The target is the ribosome assembly RNA-binding protein YhbY from Betaproteobacteria.

Target sequence: MPLTAAQRKSLKARAHALQPVVLIGGNGLTEAVLKEIDASLKAHELIKVHVAGEDKQTRELLQAEICGQVSAEPVQAIGRMLVIYREKPASGTQGSKASSRRRTPRQTKRSFQGHE

Starting antibody Fv, heavy chain (HC) and light chain (LC), each numbered sequentially from its first residue: VH: QVQLVQSGGEVKKPGASVKVSCKASGYSISAYATSWVRQAPGQGLEWMGWILTFLDKTNYEQKFQGRVTMTTDTSTGTAYMELRSLTSDDTAVYYCARLVYVQAGYSYIAIMDVWGQGTTVTVSS VL: DIQLTQSPDSLAVSLGERATINCKSSQSLLNSQNGKNALAWYQQKPGQPPKLLIYWASTRFSGVPDRFSGSGSGTDFTLTISSLQAEDVAVYYCQQAYTLPYTFGGGTKVDIK

Predicted starting complex, target first:
């Protein structure tokens, strides 16, 4: 689900005090890293990902790929930090899985964000 | 160099199944989604679905739901698409393609940047 | 499902001349957040898989010659080949990347006149 400018500004302010919960190291984006990101978004909704050793262009490409794969919204990319957000489903609600996050699948989505 | 190499063509009878392989080289198949697209003779392209390897999660186009299974074998870097209960309407070239995401502003879309060479499946009695 | 209609079904163009291919979507592909359109163009040469040419309606993919350009917004899109070369003989497909299931136009065959 796309963020409004006001929502993004609020999330940037919240993210300022966060510590990174996921580190992307020399092996880059791997299945294990993607699983860790997905689990961290399920637990925290708003997370900071530290990317070691990559230039700015590579970090931006990583943000797009991560967000697309886990159906997260990009919030911010500053220095070596990527800030991403995915809203948890409401408690007790059955996830409509295949239909509403059409963007290939991940939780604030929908996608028309477009991937399901 | 990034590349997808598919298994060879197959001839099947109606009611049979086919399993097409798609081997990735130059990248880790577990770090990207793989999409499957088919093309009947003389026809356009038809999206079938995708598999997202790290979650073992699939999304199938509705007409294939219940007949298609997409899987990966991360140890060999190979994606598979199995189509069951074949009819002559399933005669086509089947392609695998890597999905990647590209951003503009704070939005992103999926594109298919690398395609396999295609696998011809012929279903005849 | 979003339907894409391409026109013409085929065209013949002299070498060095302009080819124009149209794609119409059954609903808007405009992303209101960034003002860009979720449309891609693919080229399929005889006997080959499709290749990506254009995404976000007008952004050229890496390695695509600049004689290929995309334009349009909302529901109406155009692929233009500014000076047709022999290697451009192919079928061209638009594809919407707005929502699943992804769908393709019916294709436009480009030949040399």
């Amino acid at each position: 689900m796309p963020l409004t400018a006001a929502q993004r500004k609020s999330l940037k302010a919240r993210a300022h005090a966060l510590q990174p919960v996921v580190l992307i190291g020399g092996n880059g984006l791997t299945e294990a890293v993607l699983k860790e990101i997905d689990a961290s978004l399920k637990a925290h909704e708003l997370i900071k990902v530290h990317v070691a050793g990559e230039d700015k262009q590579t970090r931006e490409l990583l943000q797009a790929e991560i967000c697309g794969q886990v159906s997260a919204e990009p919030v911010q990319a500053i220095g070596r930090m990527l800030v991403i957000y995915r809203e948890k489903p409401a408690s007790g609600t059955q996830g409509s899985k295949a239909s509403s996050r059409r963007r290939t699948p991940r939780q604030t989505k929908r996608s028309f964000q477009g991937h399901e | 160099q990034v590349q997808l190499v598919q298994s060879g063509g197959e001839v099947k009878k109606p009611g049979a199944s086919v399993k097409v392989s798609c081997k990735a080289s130059g990248y880790s198949i577990s770090a990207y989604a793989t999409s499957w697209v088919r093309q009947a003779p003389g026809q356009g392209l038809e999206w079938m679905g995708w598999i997202l390897t790290f979650l073992d999660k699939t999304n199938y186009e509705q007409k294939f739901q219940g007949r298609v299974t997409m899987t990966t074998d991360t140890s060999t870097g190979t994606a598979y698409m199995e189509l069951r209960s074949l009819t002559s309407d399933d005669t086509a070239v089947y392609y695998c393609a890597r999905l990647v995401y590209v951003q503009a502003g704070y939005s992103y879309i999926a594109i298919m940047d690398v395609w396999g060479q295609g696998t011809t499946v012929t279903v005849s009695s | 499902d979003i339907q894409l209609t391409q026109s013409p079904d085929s065209l013949a163009v002299s070498l060095g001349e302009r080819a124009t291919i149209n794609c119409k979507s059954s609903q808007s592909l405009l992303n209101s957040q960034n003002g860009k359109n979720a449309l891609a163009w693919y080229q399929q040469k005889p006997g080959q898989p499709p290749k990506l040419l254009i995404y976000w309606a007008s952004t050229r993919f890496s390695g695509v010659p600049d004689r290929f350009s995309g334009s349009g917004s909302g529901t109406d899109f155009t692929l233009t080949i500014s000076s047709l070369q022999a290697e451009d003989v192919a079928v061209y497909y638009c594809q919407q990347a707005y929502t699943l299931p992804y769908t393709f136009g019916g294709g436009t065959k480009v030949d040399i006149k």

Every structure here, and the direction of every binding change, comes from computational prediction; no measurement has confirmed any of it.

## Trial 1: HC Tyr108Leu with LC Tyr102Trp

The mutant bearing HC Tyr108Leu and LC Tyr102Trp is predicted to engage the target far less tightly than the incumbent, here the starting design, which stays in place. HC Tyr108 sits in the third heavy-chain loop, where its side chain hydrogen-bonds to the backbone of target Cys67 and Ala72 and rests against Cys67, Gly68 and Gln113. LC Tyr102, in the third light-chain loop, only grazes target His115. The model cannot place the mutant reliably, so its new contacts can't be read. Leucine has no polar group to replace the tyrosine's hydrogen bonds, which may contribute, but the two mutations are not separated here.

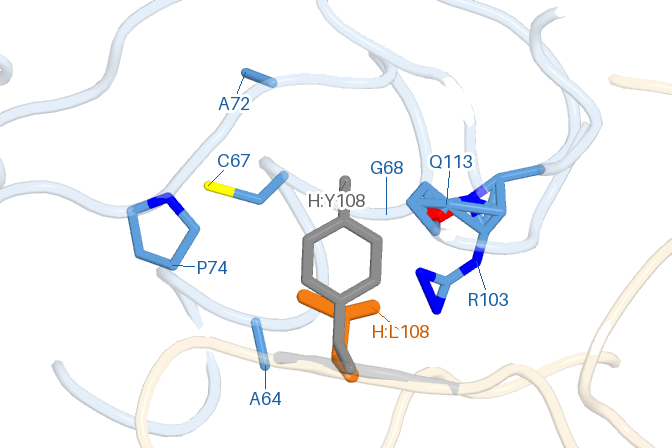
HC Tyr108Leu, with the old side chain in gray, the new one in orange and target residues, including Cys67, Gly68, Ala72 and Gln113, in blue. Throughout, dashed lines are the polar contacts of just the one model drawn; the discussion ignores those that don't recur across predictions.

## Trial 2: HC Ala31Leu, Ala33Lys and Tyr108Leu

If HC Ala31Leu, Ala33Lys and Tyr108Leu go ahead together, the incumbent is predicted to be outperformed as a binder of the target. This mutant becomes the new incumbent. Residues 31 and 33 belong to the first heavy-chain loop. Ala31 starts with a backbone hydrogen bond to target Gln69; Leu31 gives that up and nestles against target Thr30, Glu31 and Leu34. Lys33, where alanine had no steady contact, lightly touches target Gly68, Gln69 and Glu116. Leu108 now lies on target Ala64, Cys67 and His115, and its backbone hydrogen-bonds to His115.

The binder also shifts. HC Leu55 gains target Asp38 and HC Tyr106 gains Val75, while HC Ser30 loses its packing on Glu31 and HC Tyr101 its packing on Glu65. A plausible reason for the gain is the larger nonpolar surface Leu31 offers target Leu34, though three mutations share the credit. Leu108 is evidently tolerable in this company.

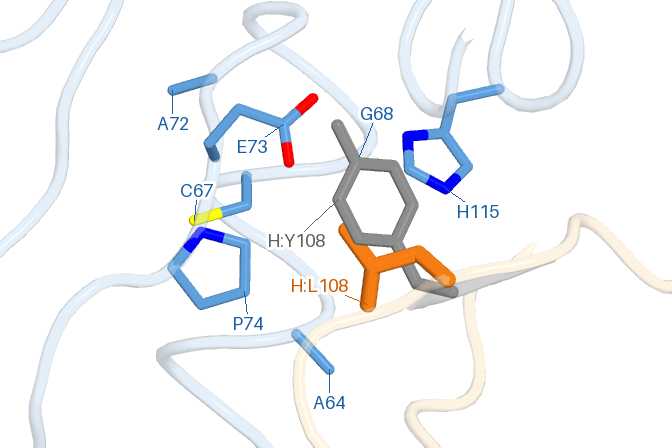
HC Tyr108Leu beside target residues including Ala64, Cys67, Ala72 and His115.

## Trial 3: HC Ser30Asp with Leu31Asn

HC Ser30Asp and Leu31Asn together appear, in the prediction, to impair binding to the target severely. The incumbent stays. Both positions are in the first heavy-chain loop: Ser30 brushes target Glu31, while Leu31 packs against Thr30, Glu31 and Leu34. No trustworthy placement emerges for the mutant. Asp30 would put a negative charge near the negative Glu31, a likely source of repulsion, but Asn31 also swaps a nonpolar side chain for a polar one, and nothing here tells the two effects apart.

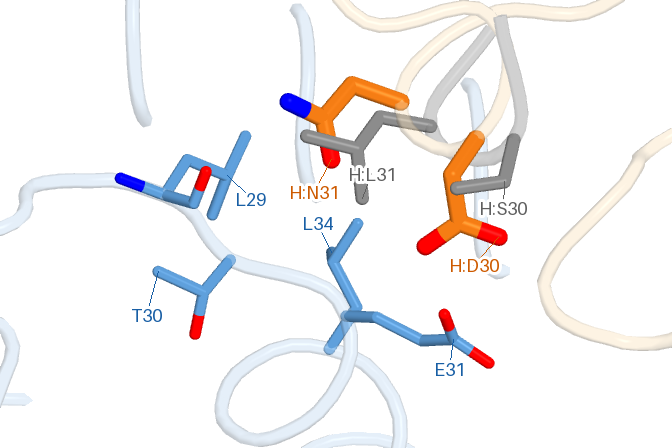
HC Ser30Asp and Leu31Asn beside target Leu29, Thr30, Glu31 and Leu34.

## Trial 4: HC Tyr101Gln and Ile109Leu with LC Leu100Tyr

The predicted verdict on HC Tyr101Gln, HC Ile109Leu and LC Leu100Tyr is strongly reduced binding, so the incumbent stays. HC Tyr101, in the third heavy-chain loop, makes a backbone hydrogen bond to target Glu65 and lays its side chain on Gly68 and Gln69. HC Ile109 only skims His115, and LC Leu100, in the third light-chain loop, packs on Glu116. The model again gives no dependable pose. Losing the aromatic ring at 101 is a reasonable suspect, but this combination can't confirm it.

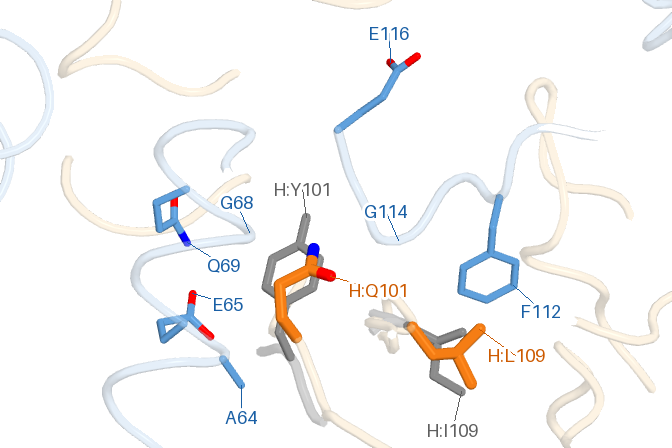
HC Tyr101Gln and Ile109Leu beside target residues including Glu65, Gly68, Gln69 and Phe112.

## Trial 5: HC Val100Pro with Ile109Phe

When HC Val100Pro and Ile109Phe are modeled, the complex with the target is predicted to be destabilized. The loss is plain rather than large, and the incumbent stays. Both residues are in the third heavy-chain loop and touch the target only lightly. Val100 is near Glu65, and Pro100 stays there while reaching Gln69. Ile109 is near His115, whereas Phe109 grazes Gln113 instead. Between them, HC Leu108 loses its backbone hydrogen bond to His115. Phe109 may simply add bulk without finding a firm contact in return, but the effects of the two mutations remain tangled.

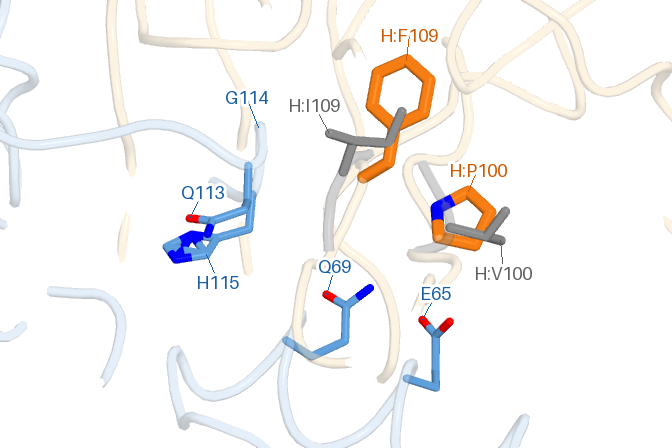
HC Val100Pro and Ile109Phe beside target Glu65, Gln69, Gln113, Gly114 and His115.

## Trial 6: HC Phe54Asn and Leu55Arg with LC Leu100Arg

The variant with HC Phe54Asn, HC Leu55Arg and LC Leu100Arg behaves, in the prediction, as a badly compromised binder. The incumbent stays. HC Phe54, in the second heavy-chain loop, packs on target Glu31, Leu34, Lys35, Gln69 and Val70; Asn54 manages only faint contact with the first four. HC Leu55 packs on Asp38 and Val70. Arg55 keeps Val70 and adds a salt bridge to Asp38 and a hydrogen bond to the backbone of Gln69, but it also sits near the like-charged Arg86. LC Arg100 only brushes Glu116, where leucine packed.

The pose moves too, costing HC Leu31 its packing on Leu34, Tyr101 its packing on Gln69 and Tyr106 its hydrogen bond to Lys12. The small, polar Asn54 probably can't replace phenylalanine's nonpolar surface. Whatever the split among the three mutations, a new salt bridge does not rescue this mutant.

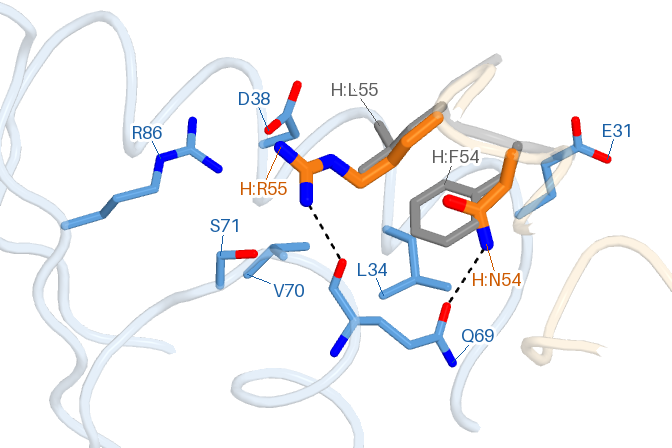
HC Phe54Asn and Leu55Arg beside target residues including Glu31, Leu34, Asp38, Gln69 and Arg86.

## Trial 7: HC Tyr101Asp

The mutant bearing HC Tyr101Asp is predicted to engage the target far less tightly than the incumbent, which stays. This is the same third-loop tyrosine changed in Trial 4, with its backbone hydrogen bond to target Glu65 and its side chain on Gly68 and Gln69. No reliable pose comes out, but this time the mutation stands alone, so the predicted loss belongs to it. Aspartate removes the aromatic ring and brings a negative charge close to Glu65, which likely works against it.

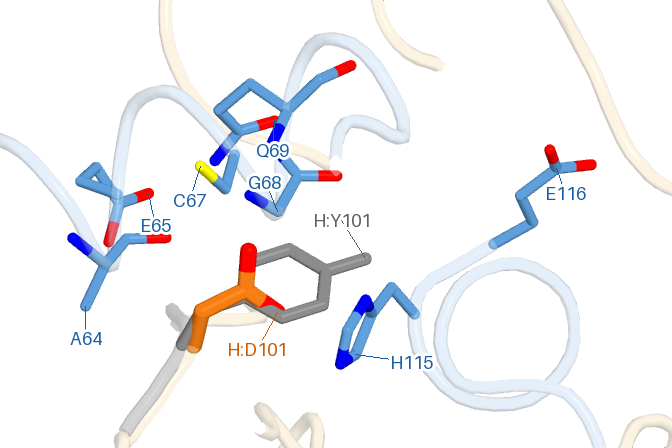
HC Tyr101Asp beside target residues including Glu65, Gly68, Gln69 and His115.

## Trial 8: HC Phe54Met with Ser107Val

If HC Phe54Met and Ser107Val go ahead, the incumbent is predicted to be outperformed as a binder of the target. The mutant takes over as incumbent. Met54 keeps Phe54's packing on target Glu31, Leu34 and Lys35 but drops Gln69 and Val70. In the third heavy-chain loop, Ser107 had no steady contact, whereas Val107 packs on Pro2. The pose shifts, letting HC Lys33 pack on Gln69, while HC Tyr106 loses its hydrogen bond to Lys12. Nonpolar Val107 meeting nonpolar Pro2 may help, though the gain can't be divided between the two mutations.

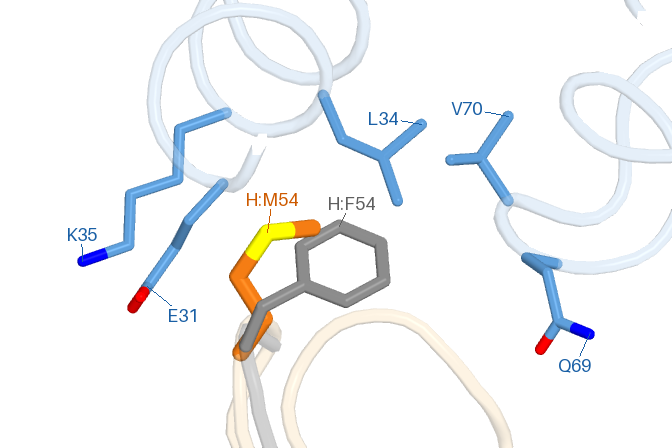
HC Phe54Met beside target Glu31, Leu34, Lys35, Gln69 and Val70.

## Trial 9: HC Arg98Gln with Leu99Phe

HC Arg98Gln and Leu99Phe appear, in the prediction, to impair binding to the target, and the incumbent stays. Both residues are at the start of the third heavy-chain loop. Neither Arg98 nor Gln98 holds a steady target contact, and residue 99 keeps its backbone hydrogen bond to target Gln69 with either side chain. The pose shifts, and HC Leu108 even gains packing on Pro74. These contacts don't explain the loss.

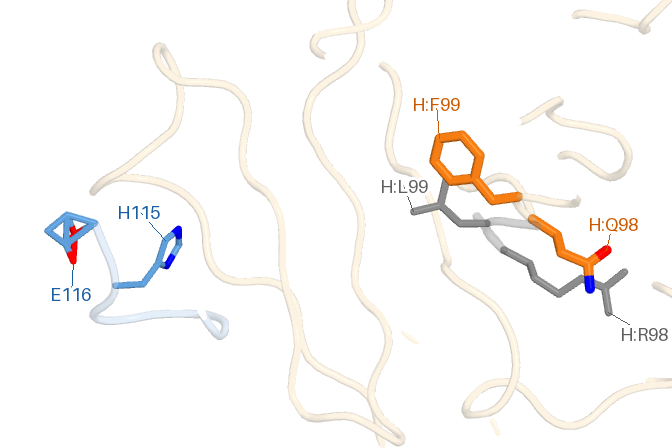
HC Arg98Gln and Leu99Phe beside target His115 and Glu116.

## Trial 10: HC Ser30Ala, Arg98Asp and Leu99Asp

The predicted verdict on HC Ser30Ala, Arg98Asp and Leu99Asp is sharply reduced binding. The incumbent stays. In it, Ser30 hydrogen-bonds to target Glu31, Arg98 has no steady contact, and Leu99 makes its backbone hydrogen bond to Gln69. The mutant has no pose worth reading. Ala30 lacks the polar group to replace serine's bond, a possible part of the loss, but two new acidic residues arrive at the same time.

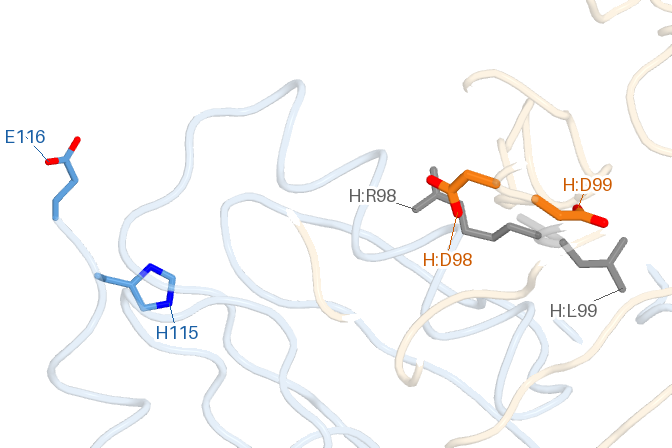
HC Arg98Asp and Leu99Asp beside target His115 and Glu116.

## Trial 11: HC Arg98Ser, Val102Ile and Tyr106Asp

When HC Arg98Ser, Val102Ile and Tyr106Asp are modeled, the complex with the target is predicted to be strongly destabilized. The incumbent stays. All three are in the third heavy-chain loop, but positions 98 and 102 have no steady contact before or after. Tyr106 packs on target Arg8 and Pro74. Asp106 forms a salt bridge with Arg8 and loses Pro74. The pose shifts, and LC Gln33 picks up Pro2. The charge pair perhaps doesn't repay the lost aromatic surface, although the other two mutations can't be cleared.

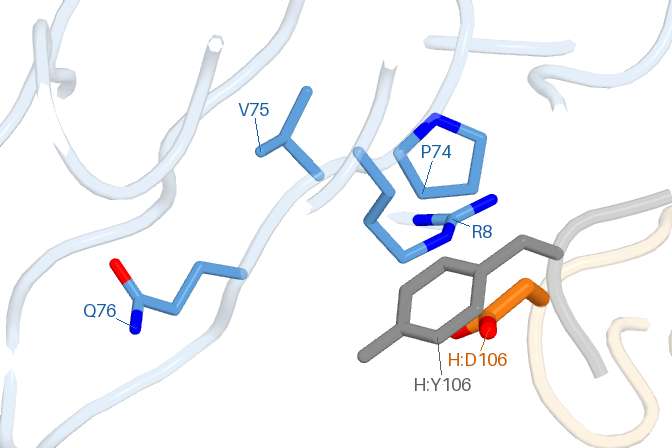
HC Tyr106Asp beside target Arg8, Pro74, Val75 and Gln76.

## Trial 12: HC Gln103Ala

The HC Gln103Ala variant behaves, in the prediction, as an improved binder, and it becomes the incumbent. Gln103, in the third heavy-chain loop, packs on target Ala64 and Pro74, while Ala103 only grazes Ala64. The pose shifts as HC Tyr32 gains packing on Gln69 and HC Val100 on Glu65. A smaller side chain may let its neighbors settle better. As a single mutation, it earns the predicted gain by itself.

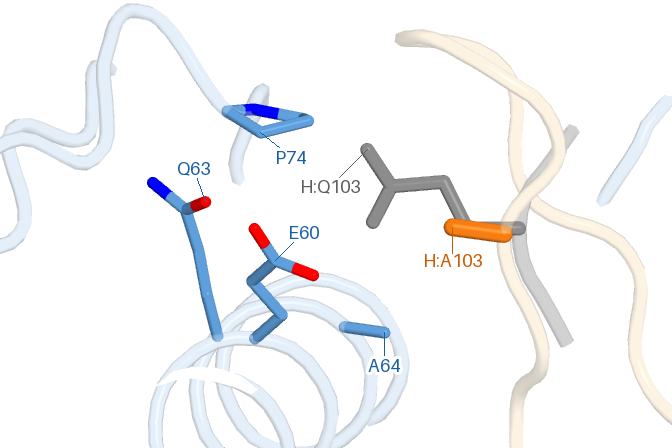
HC Gln103Ala beside target Glu60, Gln63, Ala64 and Pro74.

## Trial 13: LC Tyr102Trp

The mutant bearing LC Tyr102Trp is predicted to engage the target about as tightly as the incumbent, which stays. Tyr102 packs on target Gly114; Trp102 has no steady contact. That contact therefore seems to contribute little. The same mutation was present in Trial 1's large loss, but here, in a different background, it looks harmless.

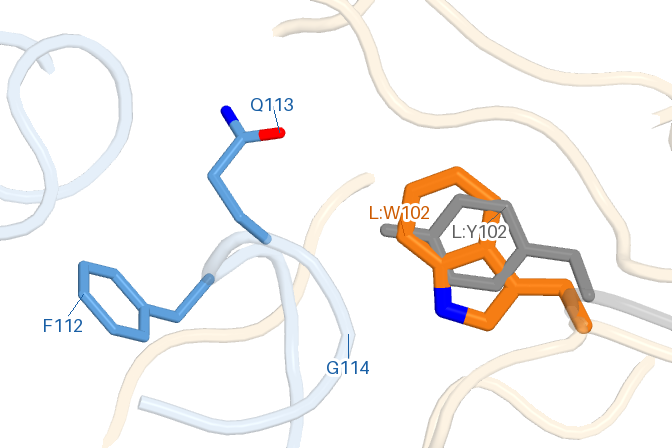
LC Tyr102Trp beside target Phe112, Gln113 and Gly114.

## Trial 14: LC Leu100Asn

If LC Leu100Asn goes ahead, the incumbent is predicted to be roughly matched as a binder of the target, so it stays. Leu100 skims target Gln113, Gly114 and Glu116, while Asn100 packs on Glu116. Polar asparagine suits a charged neighbor, yet the extra contact brings no clear predicted benefit.

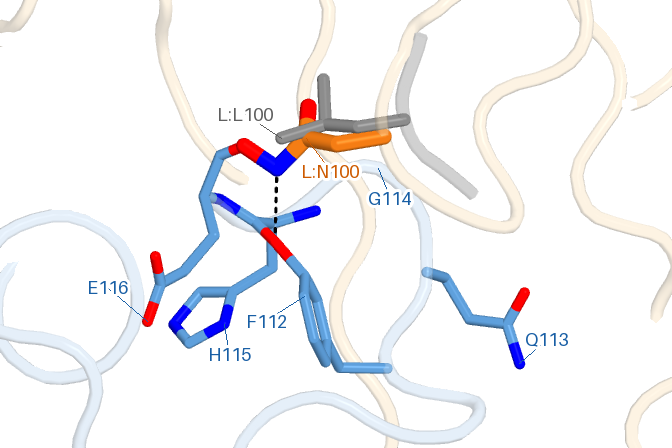
LC Leu100Asn beside target residues including Phe112, Gln113, Gly114 and Glu116.

## Where the design ends up

The overall best is the Trial 12 mutant, predicted to bind far better than the starting design. It carries HC Ala31Leu, Ala33Lys, Phe54Met, Gln103Ala, Ser107Val and Tyr108Leu.

Best design: VH: QVQLVQSGGEVKKPGASVKVSCKASGYSISLYKTSWVRQAPGQGLEWMGWILTMLDKTNYEQKFQGRVTMTTDTSTGTAYMELRSLTSDDTAVYYCARLVYVAAGYVLIAIMDVWGQGTTVTVSS VL: DIQLTQSPDSLAVSLGERATINCKSSQSLLNSQNGKNALAWYQQKPGQPPKLLIYWASTRFSGVPDRFSGSGSGTDFTLTISSLQAEDVAVYYCQQAYTLPYTFGGGTKVDIK

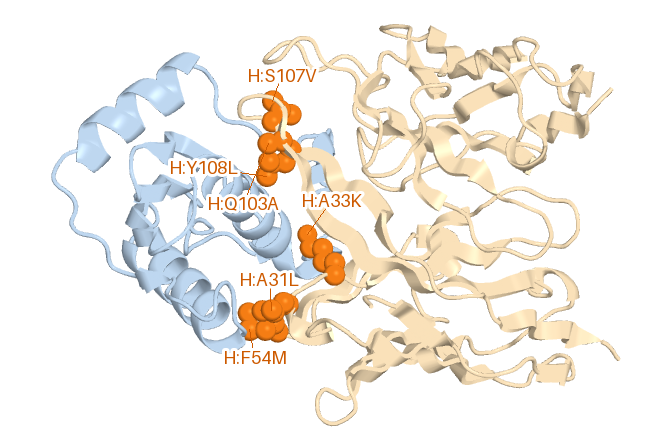
The whole final complex, with the target in pale blue, the binder in pale orange and the side chains that differ from the start as orange spheres.

## What this target wants from a binder

The predictions favor a heavy chain that does most of the work. Around target Glu31, Leu34 and Lys35, they favor nonpolar side chains at HC 31 and 54: leucine at the first, methionine or phenylalanine at the second. Asparagine at either appears only in losing combinations. HC Ser30 is worth keeping for its hydrogen bond to Glu31, and HC Leu55 for its packing on Asp38 and Val70, though neither position was tested alone. Lys33 fits well by Gly68 and Gln69, but it arrived in a group.

In the third heavy-chain loop, Tyr101 has the clearest case, since aspartate there is costly by itself. Tyr106 looks valuable against Arg8 and Pro74, with less certainty. Small alanine is favored at 103, and valine at 107 came in with a winning pair. Leucine at 108 depends on its company, having appeared in both a losing and a winning group. Changes at 98 and 99 accompany only losses, for reasons the contacts don't show.

The light chain looks more forgiving: Trp102 and Asn100 are each predicted to be neutral.

Above all, the predictions advise against adding aspartate to the heavy-chain loops. All four mutants that do so fare far worse, although only Tyr101Asp isolates the effect. Nor is a new salt bridge a safe trade for lost packing: both mutants that gain one, to Asp38 or Arg8, are predicted to lose badly.